# Mutating a nanobody against a short-chain dehydrogenase

The target is an NAD(P)-dependent dehydrogenase of the short-subunit alcohol dehydrogenase family, from Actinomycetes.

Target sequence: MTATYDYTGKSVLVTGGTKGIGAGIARAFQEAGAEVTVCARTPPASDEFRFVQADVRVPEDVERLVAGFDRLDVVVNNAGGSPYAPLEGTSPRLHARVIELNLTAPLLVAQYAYPLLAAARGAIVMIGSSSGTRPSPGTSAYGAAKAGLHHLARCLAAEWAPHVRVNTVIVGLAATESAAGHYGEHGDGRLGAAIPAGRLATPEDVARACLWLSVPGYVTGAEVRVDGGGEIPYWRHLAGDLAAESAPSRPESALQKGGAPAPPRTLTG

Starting nanobody, numbered sequentially rather than by an antibody scheme: QVQLVESGGGLVQAGGSLRLSCAASGSILSALWTGWYRQAPGKQRELVAAIDDDDWIDYADSVKGRFTLSRDNAKNTVYLQMNSLKPEDTAVYYCNVNFGGNYWGQGTQVTVSS

Predicted starting complex, target first:
Amino acid sequence: MTATYDYTGKSVLVTGGTKGIGAGIARAFQEAGAEVTVCARTPPASDEFRFVQADVRVPEDVERLVAGFDRLDVVVNNAGGSPYAPLEGTSPRLHARVIELNLTAPLLVAQYAYPLLAAARGAIVMIGSSSGTRPSPGTSAYGAAKAGLHHLARCLAAEWAPHVRVNTVIVGLAATESAAGHYGEHGDGRLGAAIPAGRLATPEDVARACLWLSVPGYVTGAEVRVDGGGEIPYWRHLAGDLAAESAPSRPESALQKGGAPAPPRTLTG
Amino acid sequence: QVQLVESGGGLVQAGGSLRLSCAASGSILSALWTGWYRQAPGKQRELVAAIDDDDWIDYADSVKGRFTLSRDNAKNTVYLQMNSLKPEDTAVYYCNVNFGGNYWGQGTQVTVSS
Repeated sequence: MTATYDYTGKSVLVTGGTKGIGAGIARAFQEAGAEVTVCARTPPASDEFRFVQADVRVPEDVERLVAGFDRLDVVVNNAGGSPYAPLEGTSPRLHARVIELNLTAPLLVAQYAYPLLAAARGAIVMIGSSSGTRPSPGTSAYGAAKAGLHHLARCLAAEWAPHVRVNTVIVGLAATESAAGHYGEHGDGRLGAAIPAGRLATPEDVARACLWLSVPGYVTGAEVRVDGGGEIPYWRHLAGDLAAESAPSRPESALQKGGAPAPPRTLTG
Repeated sequence: QVQLVESGGGLVQAGGSLRLSCAASGSILSALWTGWYRQAPGKQRELVAAIDDDDWIDYADSVKGRFTLSRDNAKNTVYLQMNSLKPEDTAVYYCNVNFGGNYWGQGTQVTVSS
């Protein structure tokens, strides 16, 4: 069973749509019949989508990008990312650029796109991150920017109602087509074991949420988690099975080892 | 599983040059933020240079103008060209990708003699 969408005659912009999750989102809208434009600083190798070269952190680039549309029904703010950037060991310039890409850029795109979106009674989808909802050691600037992006979306949803709907897809750990061959088809490796769904998200998982949220309707200001149930708490993973009084009982002693679940208690790890 | 292999370290006199390589299994470096890091004995690991998935590059102030980061997507390899080396550049150099966790190579020793 699949859900199908009809975006025939609709115009969609996906920022950072040339690779990874963005390309998956762009493809899903195109398969639904939309006219899809993607943007990035570097031209893609293929001409799968209409491409506009733009740096979404630069207001003049964003203005030029938006001016190229006659009609704009959906904007997906997907451009983003961060290296491992521990706060004390990373330059202030890199921290600032991470915040620009992940927070300021989506704000600029939304600002310049608003007149076209309002005229079309359109929608914005912000691509958020679980790093914006729980601590993200080693990527604190990224996590802060994504938390800010989630709140910006809520603010704009209230401010721009009823003309433009604004929603967020909060993405957990995801596999891209570039990474898929390394982690298996759906990223089933050690990272997948930390996720209740047992695998990383795919670009298609994210795209399905984008398609649903972009259909006209009563949903605005919403945050949709696409994270396979989140992350299994580390202590529960170490404790093994959280179920069952019928598991063999053990004396109150250091936990162990191999086999059936033990009664709840501190596992050394 | 991501595997990263650094190479190109060694002993060099001050003012000399080295080129470090980080080869990854698969085609992952073109799609991820990648960075070069270094750790001198008794010091914290620090970011030396970073490149994003769209070829934006930044350098630590201490190496700017002397080090050049580049990426060869066909070889799935990231390079660090280190020129005008100083004794202060002596460290173990690591590459890293951040993808649901931090993946490090084994490190390569760079020693700059005065």

All structures and binding effects described here are computed predictions, not laboratory measurements.

## 1. N96→T

In the starting design, our first reference, N96 of the binder's CDR3 only grazes target Y84. Should we expect the N96→T variant to keep, gain or lose binding?

It is likely to lose binding, so N96 stays. Threonine finds no stable contact, and the binder shifts, giving up contacts with target G81, P83 and the T42 backbone. Asparagine may help set the shape of CDR3.

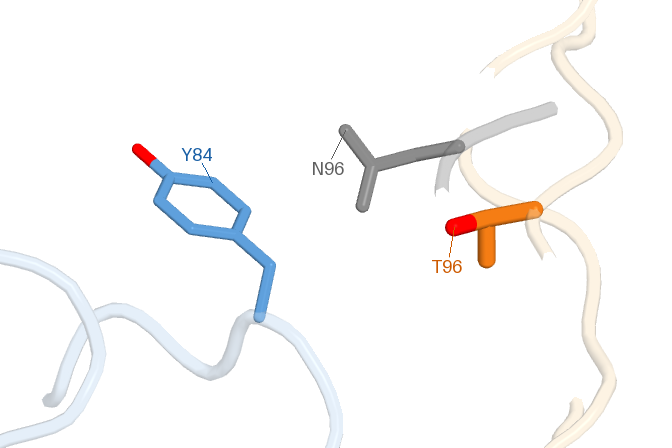
N96→T beside target Y84, with the old side chain gray, the new one orange and the target blue. Dashes in these pictures mark polar contacts in a single prediction; the text goes by what most predictions agree on, which may be fewer bonds.

## 2. G100→N

G100, in the binder's CDR3, lightly brushes target L173 and L191. Is the binder predicted to bind better with G100→N?

Yes, and this variant becomes the reference. N100 rests against target L173 and hydrogen-bonds to the A174 backbone, while binder L47 and W56 gain packing on target L94 and R41, respectively. The amide probably reaches a surface that glycine, lacking a side chain, cannot.

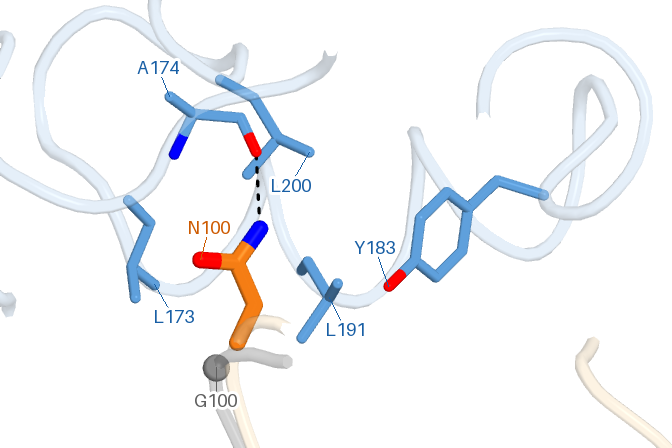
G100→N with target L173, A174, Y183, L191 and L200.

## 3. I28→A

I28, in the binder's CDR1, lies against target H182. What affinity change is expected from I28→A?

None to speak of, and the reference keeps I28. The binder shifts, and the backbone of A28 hydrogen-bonds to that of target E177. Either this bond offsets the lost packing, or the isoleucine contributes little.

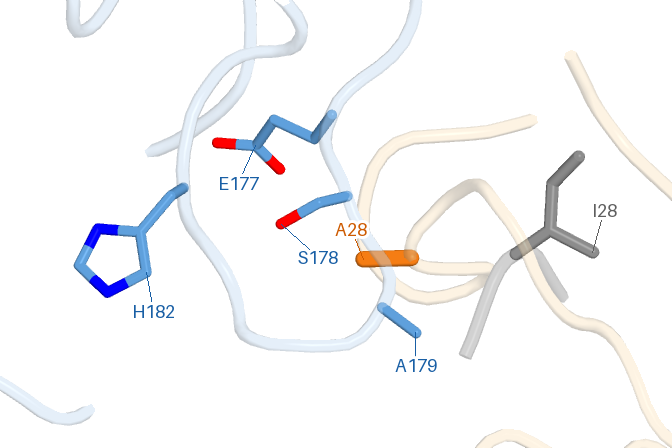
I28→A with target E177, S178, A179 and H182.

## 4. D52→Y

D52, in the binder's CDR2, makes only marginal contact with target R41 in the reference. How would binding shift with D52→Y?

It is predicted to weaken greatly, so D52 stays. The variant cannot be placed reliably on the target, leaving its contacts unknown. A bulky, neutral ring plausibly suits this arginine-bearing surface much less than a small acid does.

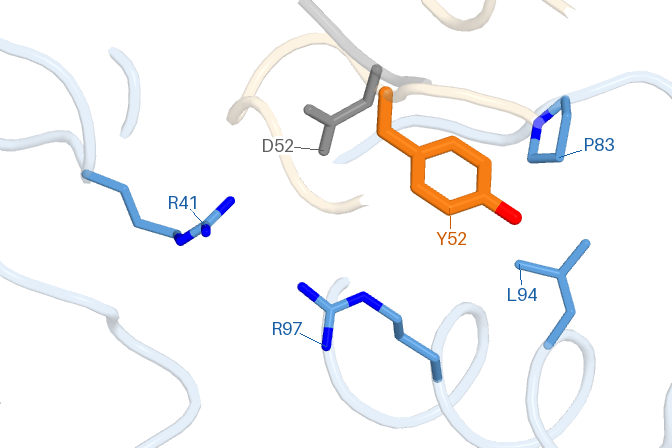
D52→Y laid onto the earlier design's pose, with target R41, P83, L94 and R97.

## 5. A50→D

A50, in the binder's CDR2, sits against target P83. Does A50→D improve predicted binding, or is it a liability?

It is a severe liability, and A50 is retained. No dependable binding arrangement emerges. A likely reason is that burying a carboxylate against proline strips away its water without supplying a hydrogen-bond donor or an opposite charge.

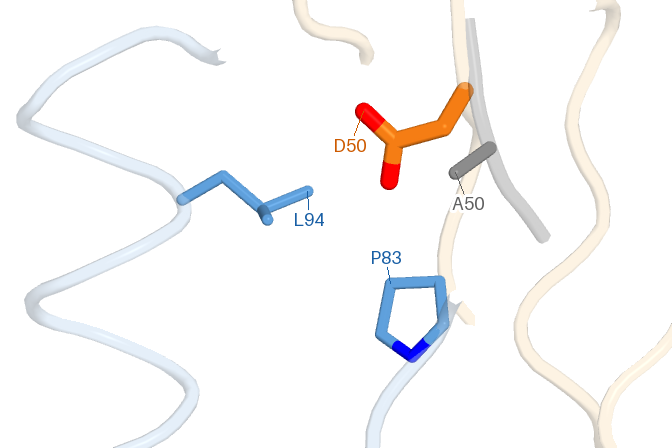
A50→D with target P83 and L94.

## 6. W33→Y

W33, in the binder's CDR1, covers target G81, S82 and P83. Would the W33→Y variant bind better or worse than the reference?

Worse, by prediction, so tryptophan stays. Y33 contacts target P83 and L94, but the binder adopts a different pose. Being aromatic is apparently insufficient here, and the broader tryptophan ring may be needed to span the target loop.

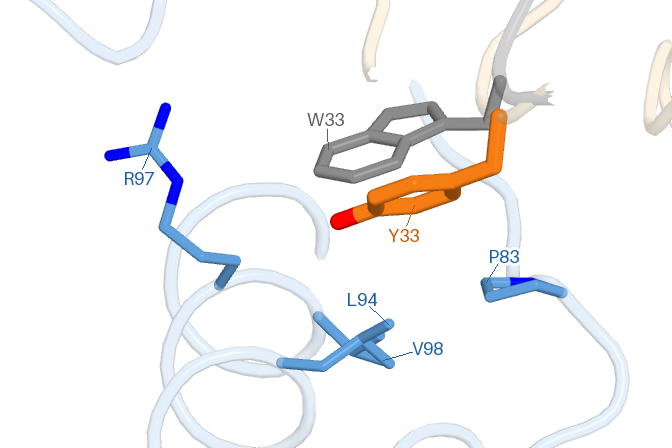
W33→Y with target P83, L94, R97 and V98, the old binder laid onto the new pose.

## 7. G101→I

G101, in the binder's CDR3, has no consistent contact with the target. Is the G101→I variant expected to keep, gain or lose binding?

It is likely to gain binding, and it becomes the reference. I101 just reaches target A174, L191 and L200. As the pose shifts, binder D52 and D53 form salt bridges with target R97 and K19, respectively, and binder W33 trades target G81 for L94. Binder S30 and L47 each lose a contact. Isoleucine suits this nonpolar patch, but it touches so lightly that the salt bridges may matter as much.

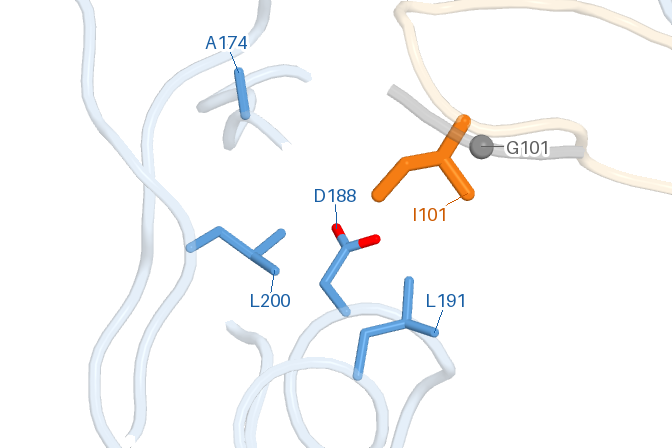
G101→I with target A174, D188, L191 and L200, the old binder laid onto the new pose.

## 8. L32→D

L32, in the binder's CDR1, skims target K19. Does the binder bind better with L32→D?

Yes, predicted binding improves, and this variant is the new reference. D32 forms a salt bridge with target K19, which also gains hydrogen bonds to the backbones of binder S30 and A31. A polar partner probably suits the lysine's charged tip better than leucine does, letting the loop settle around it.

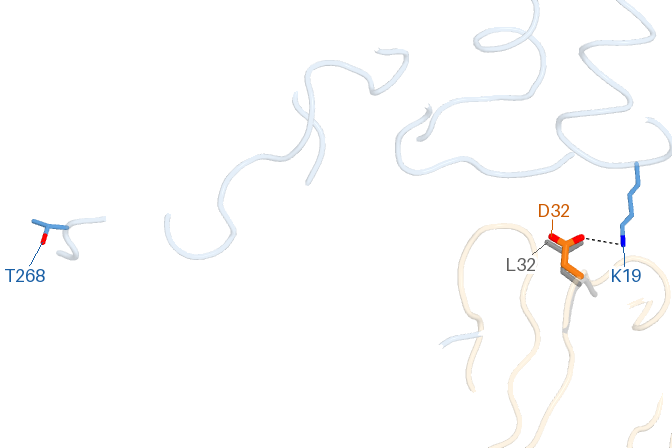
L32→D with target K19 and T268.

## 9. S30→D

S30, in the binder's CDR1, hydrogen-bonds through its backbone to target K19. What is the expected affinity change for S30→D?

Essentially none, so S30 remains. D30 keeps that bond and leans on target S178, but forms no salt bridge. Because the link to the lysine uses the main chain, the choice between these side chains probably matters little.

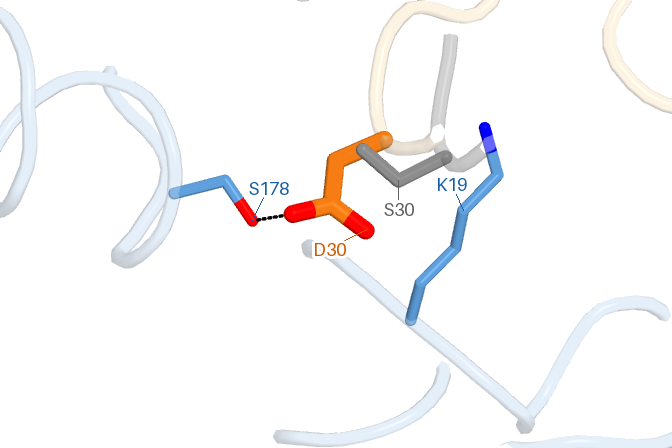
S30→D with target K19 and S178.

## 10. Y103→F

Y103, in the binder's CDR3, nestles against target A179 and Y183. How would binding shift if the binder took on Y103→F?

It is predicted to hold steady, and the reference keeps Y103. F103 preserves both contacts and adds target H182. The ring appears to do the work, with the hydroxyl dispensable.

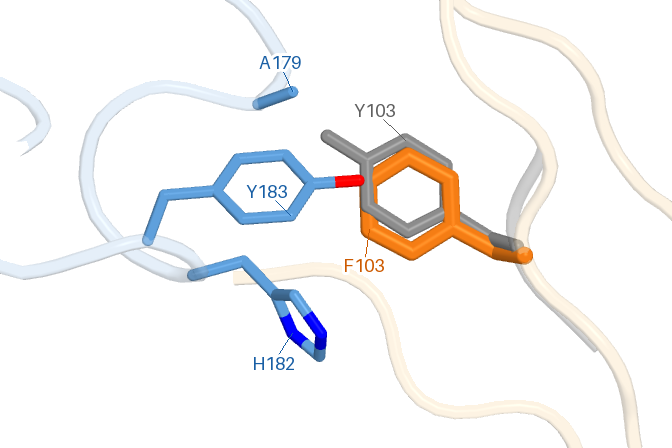
Y103→F with target A179, H182 and Y183.

## 11. N102→R

N102, in the binder's CDR3, has only glancing contact with target Y84. Is N102→R an improvement or a liability?

It is a predicted liability, so N102 stays. R102 presses against target Y84, but neighboring binder Y103 loses its packing on target Y183. Accommodating the long, charged side chain may disturb the loop enough to outweigh the added contact.

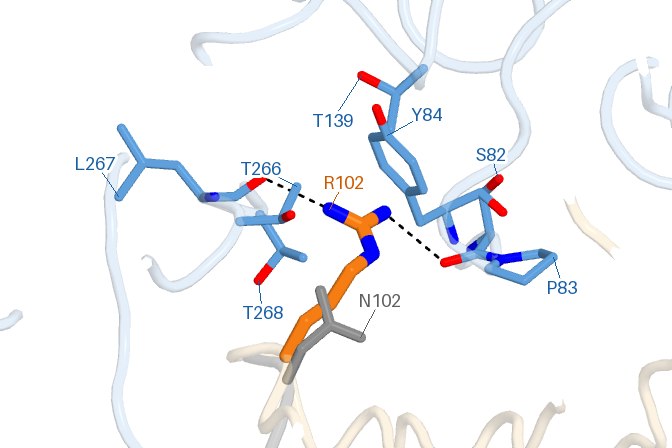
N102→R with target S82, P83, Y84, T139, T266, L267 and T268.

## 12. D32→N

D32, in the binder's CDR1, holds a salt bridge with target K19. Would the D32→N variant bind better or worse than the reference?

Neither: predicted binding is about the same, and D32 is kept. N32 hydrogen-bonds to the same lysine. This suggests that the benefit of replacing leucine comes from giving target K19 a polar partner, which need not be charged.

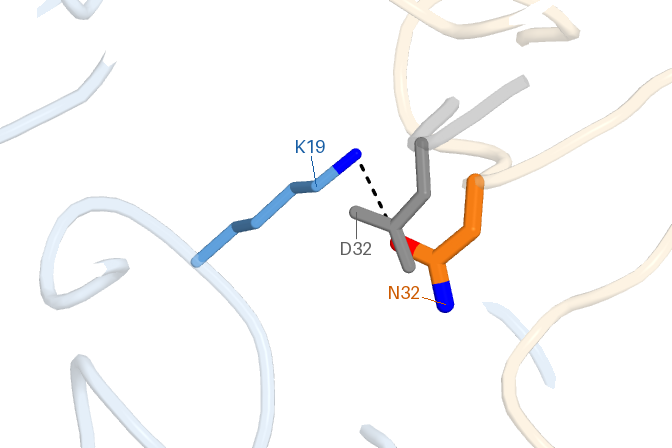
D32→N with target K19.

## 13. W33→L

In the current reference, the binder's CDR1 residue W33 lies across target S82, P83 and L94. Should we expect W33→L to keep, gain or lose binding?

A large loss is predicted, and W33 stays. Leucine makes no lasting contact, and the binder shifts. Binder D32, D54 and Y103 lose interactions with target K19, T42 and Y183, respectively. New contacts form with target R41 and R93, but binder D54 also approaches the like-charged target D55. Together with the tyrosine result, this suggests that a broad, flat side chain here steadies the whole interface.

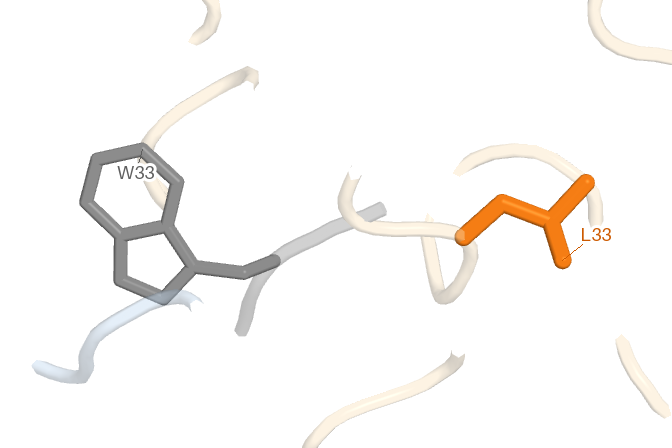
W33→L, the old binder laid onto the new pose, with no target residue close enough to draw.

## 14. Y59→Q

Y59, in the binder's CDR2, hydrogen-bonds through its backbone to target R93. Is binding predicted to be better with Y59→Q?

No, it is about the same, so Y59 remains. Q59 makes the same backbone bond, which presumably depends little on the side chain.

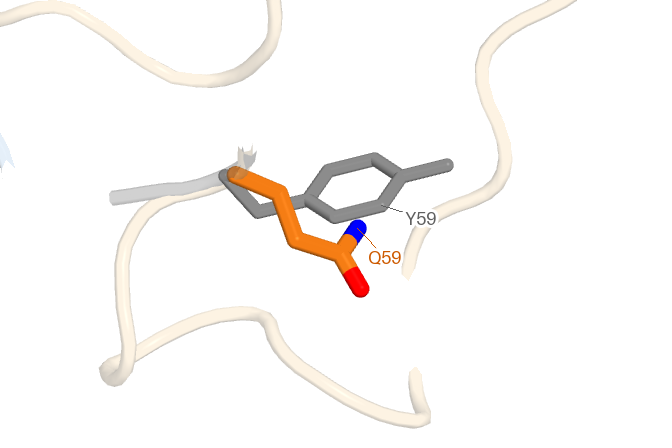
Y59→Q, with no target residue close enough to draw.

## What this target wants from a binder

The best design carries the mutations L32→D, G100→N and G101→I, and is predicted to bind far better than the starting nanobody, with a confidently modelled interface.

Final sequence: QVQLVESGGGLVQAGGSLRLSCAASGSILSADWTGWYRQAPGKQRELVAAIDDDDWIDYADSVKGRFTLSRDNAKNTVYLQMNSLKPEDTAVYYCNVNFNINYWGQGTQVTVSS

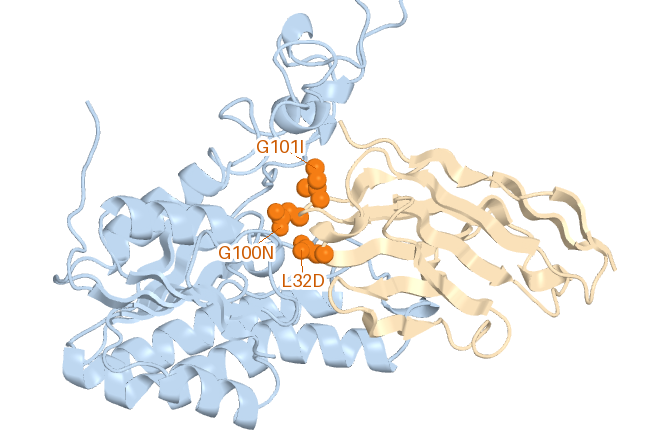
The final complex, with the target pale blue, the binder pale orange and the side chains from L32→D, G100→N and G101→I as orange spheres.

The predictions favor tryptophan at binder position 33, against target S82, P83 and L94, with a small, uncharged alanine at binder position 50. Binder Y37 and W104 on target Y84, and binder W56 on target L94 and R97, extend the aromatic surface, though no variant tests them.

Toward the target's basic residues, the predictions favor acidic or polar partners. Aspartate or asparagine at binder position 32 suits target K19, and binder D52 pairs with target R97. The untested binder acids D53, D54, D58 and D61 form further salt bridges with target K19, R41 and R93.

In the binder's CDR3, they favor isoleucine at 101, against target L191, and either tyrosine or phenylalanine at 103. Asparagine is preferred to glycine at 100, although its initial contacts do not persist in the final model.

The changes to avoid in the binder, on these predictions, are shrinking W33, putting an acid at 50, and introducing tyrosine at 52, threonine at 96 or arginine at 102. Those last three positions have little direct contact in their references, so a light touch does not make a position safe to mutate.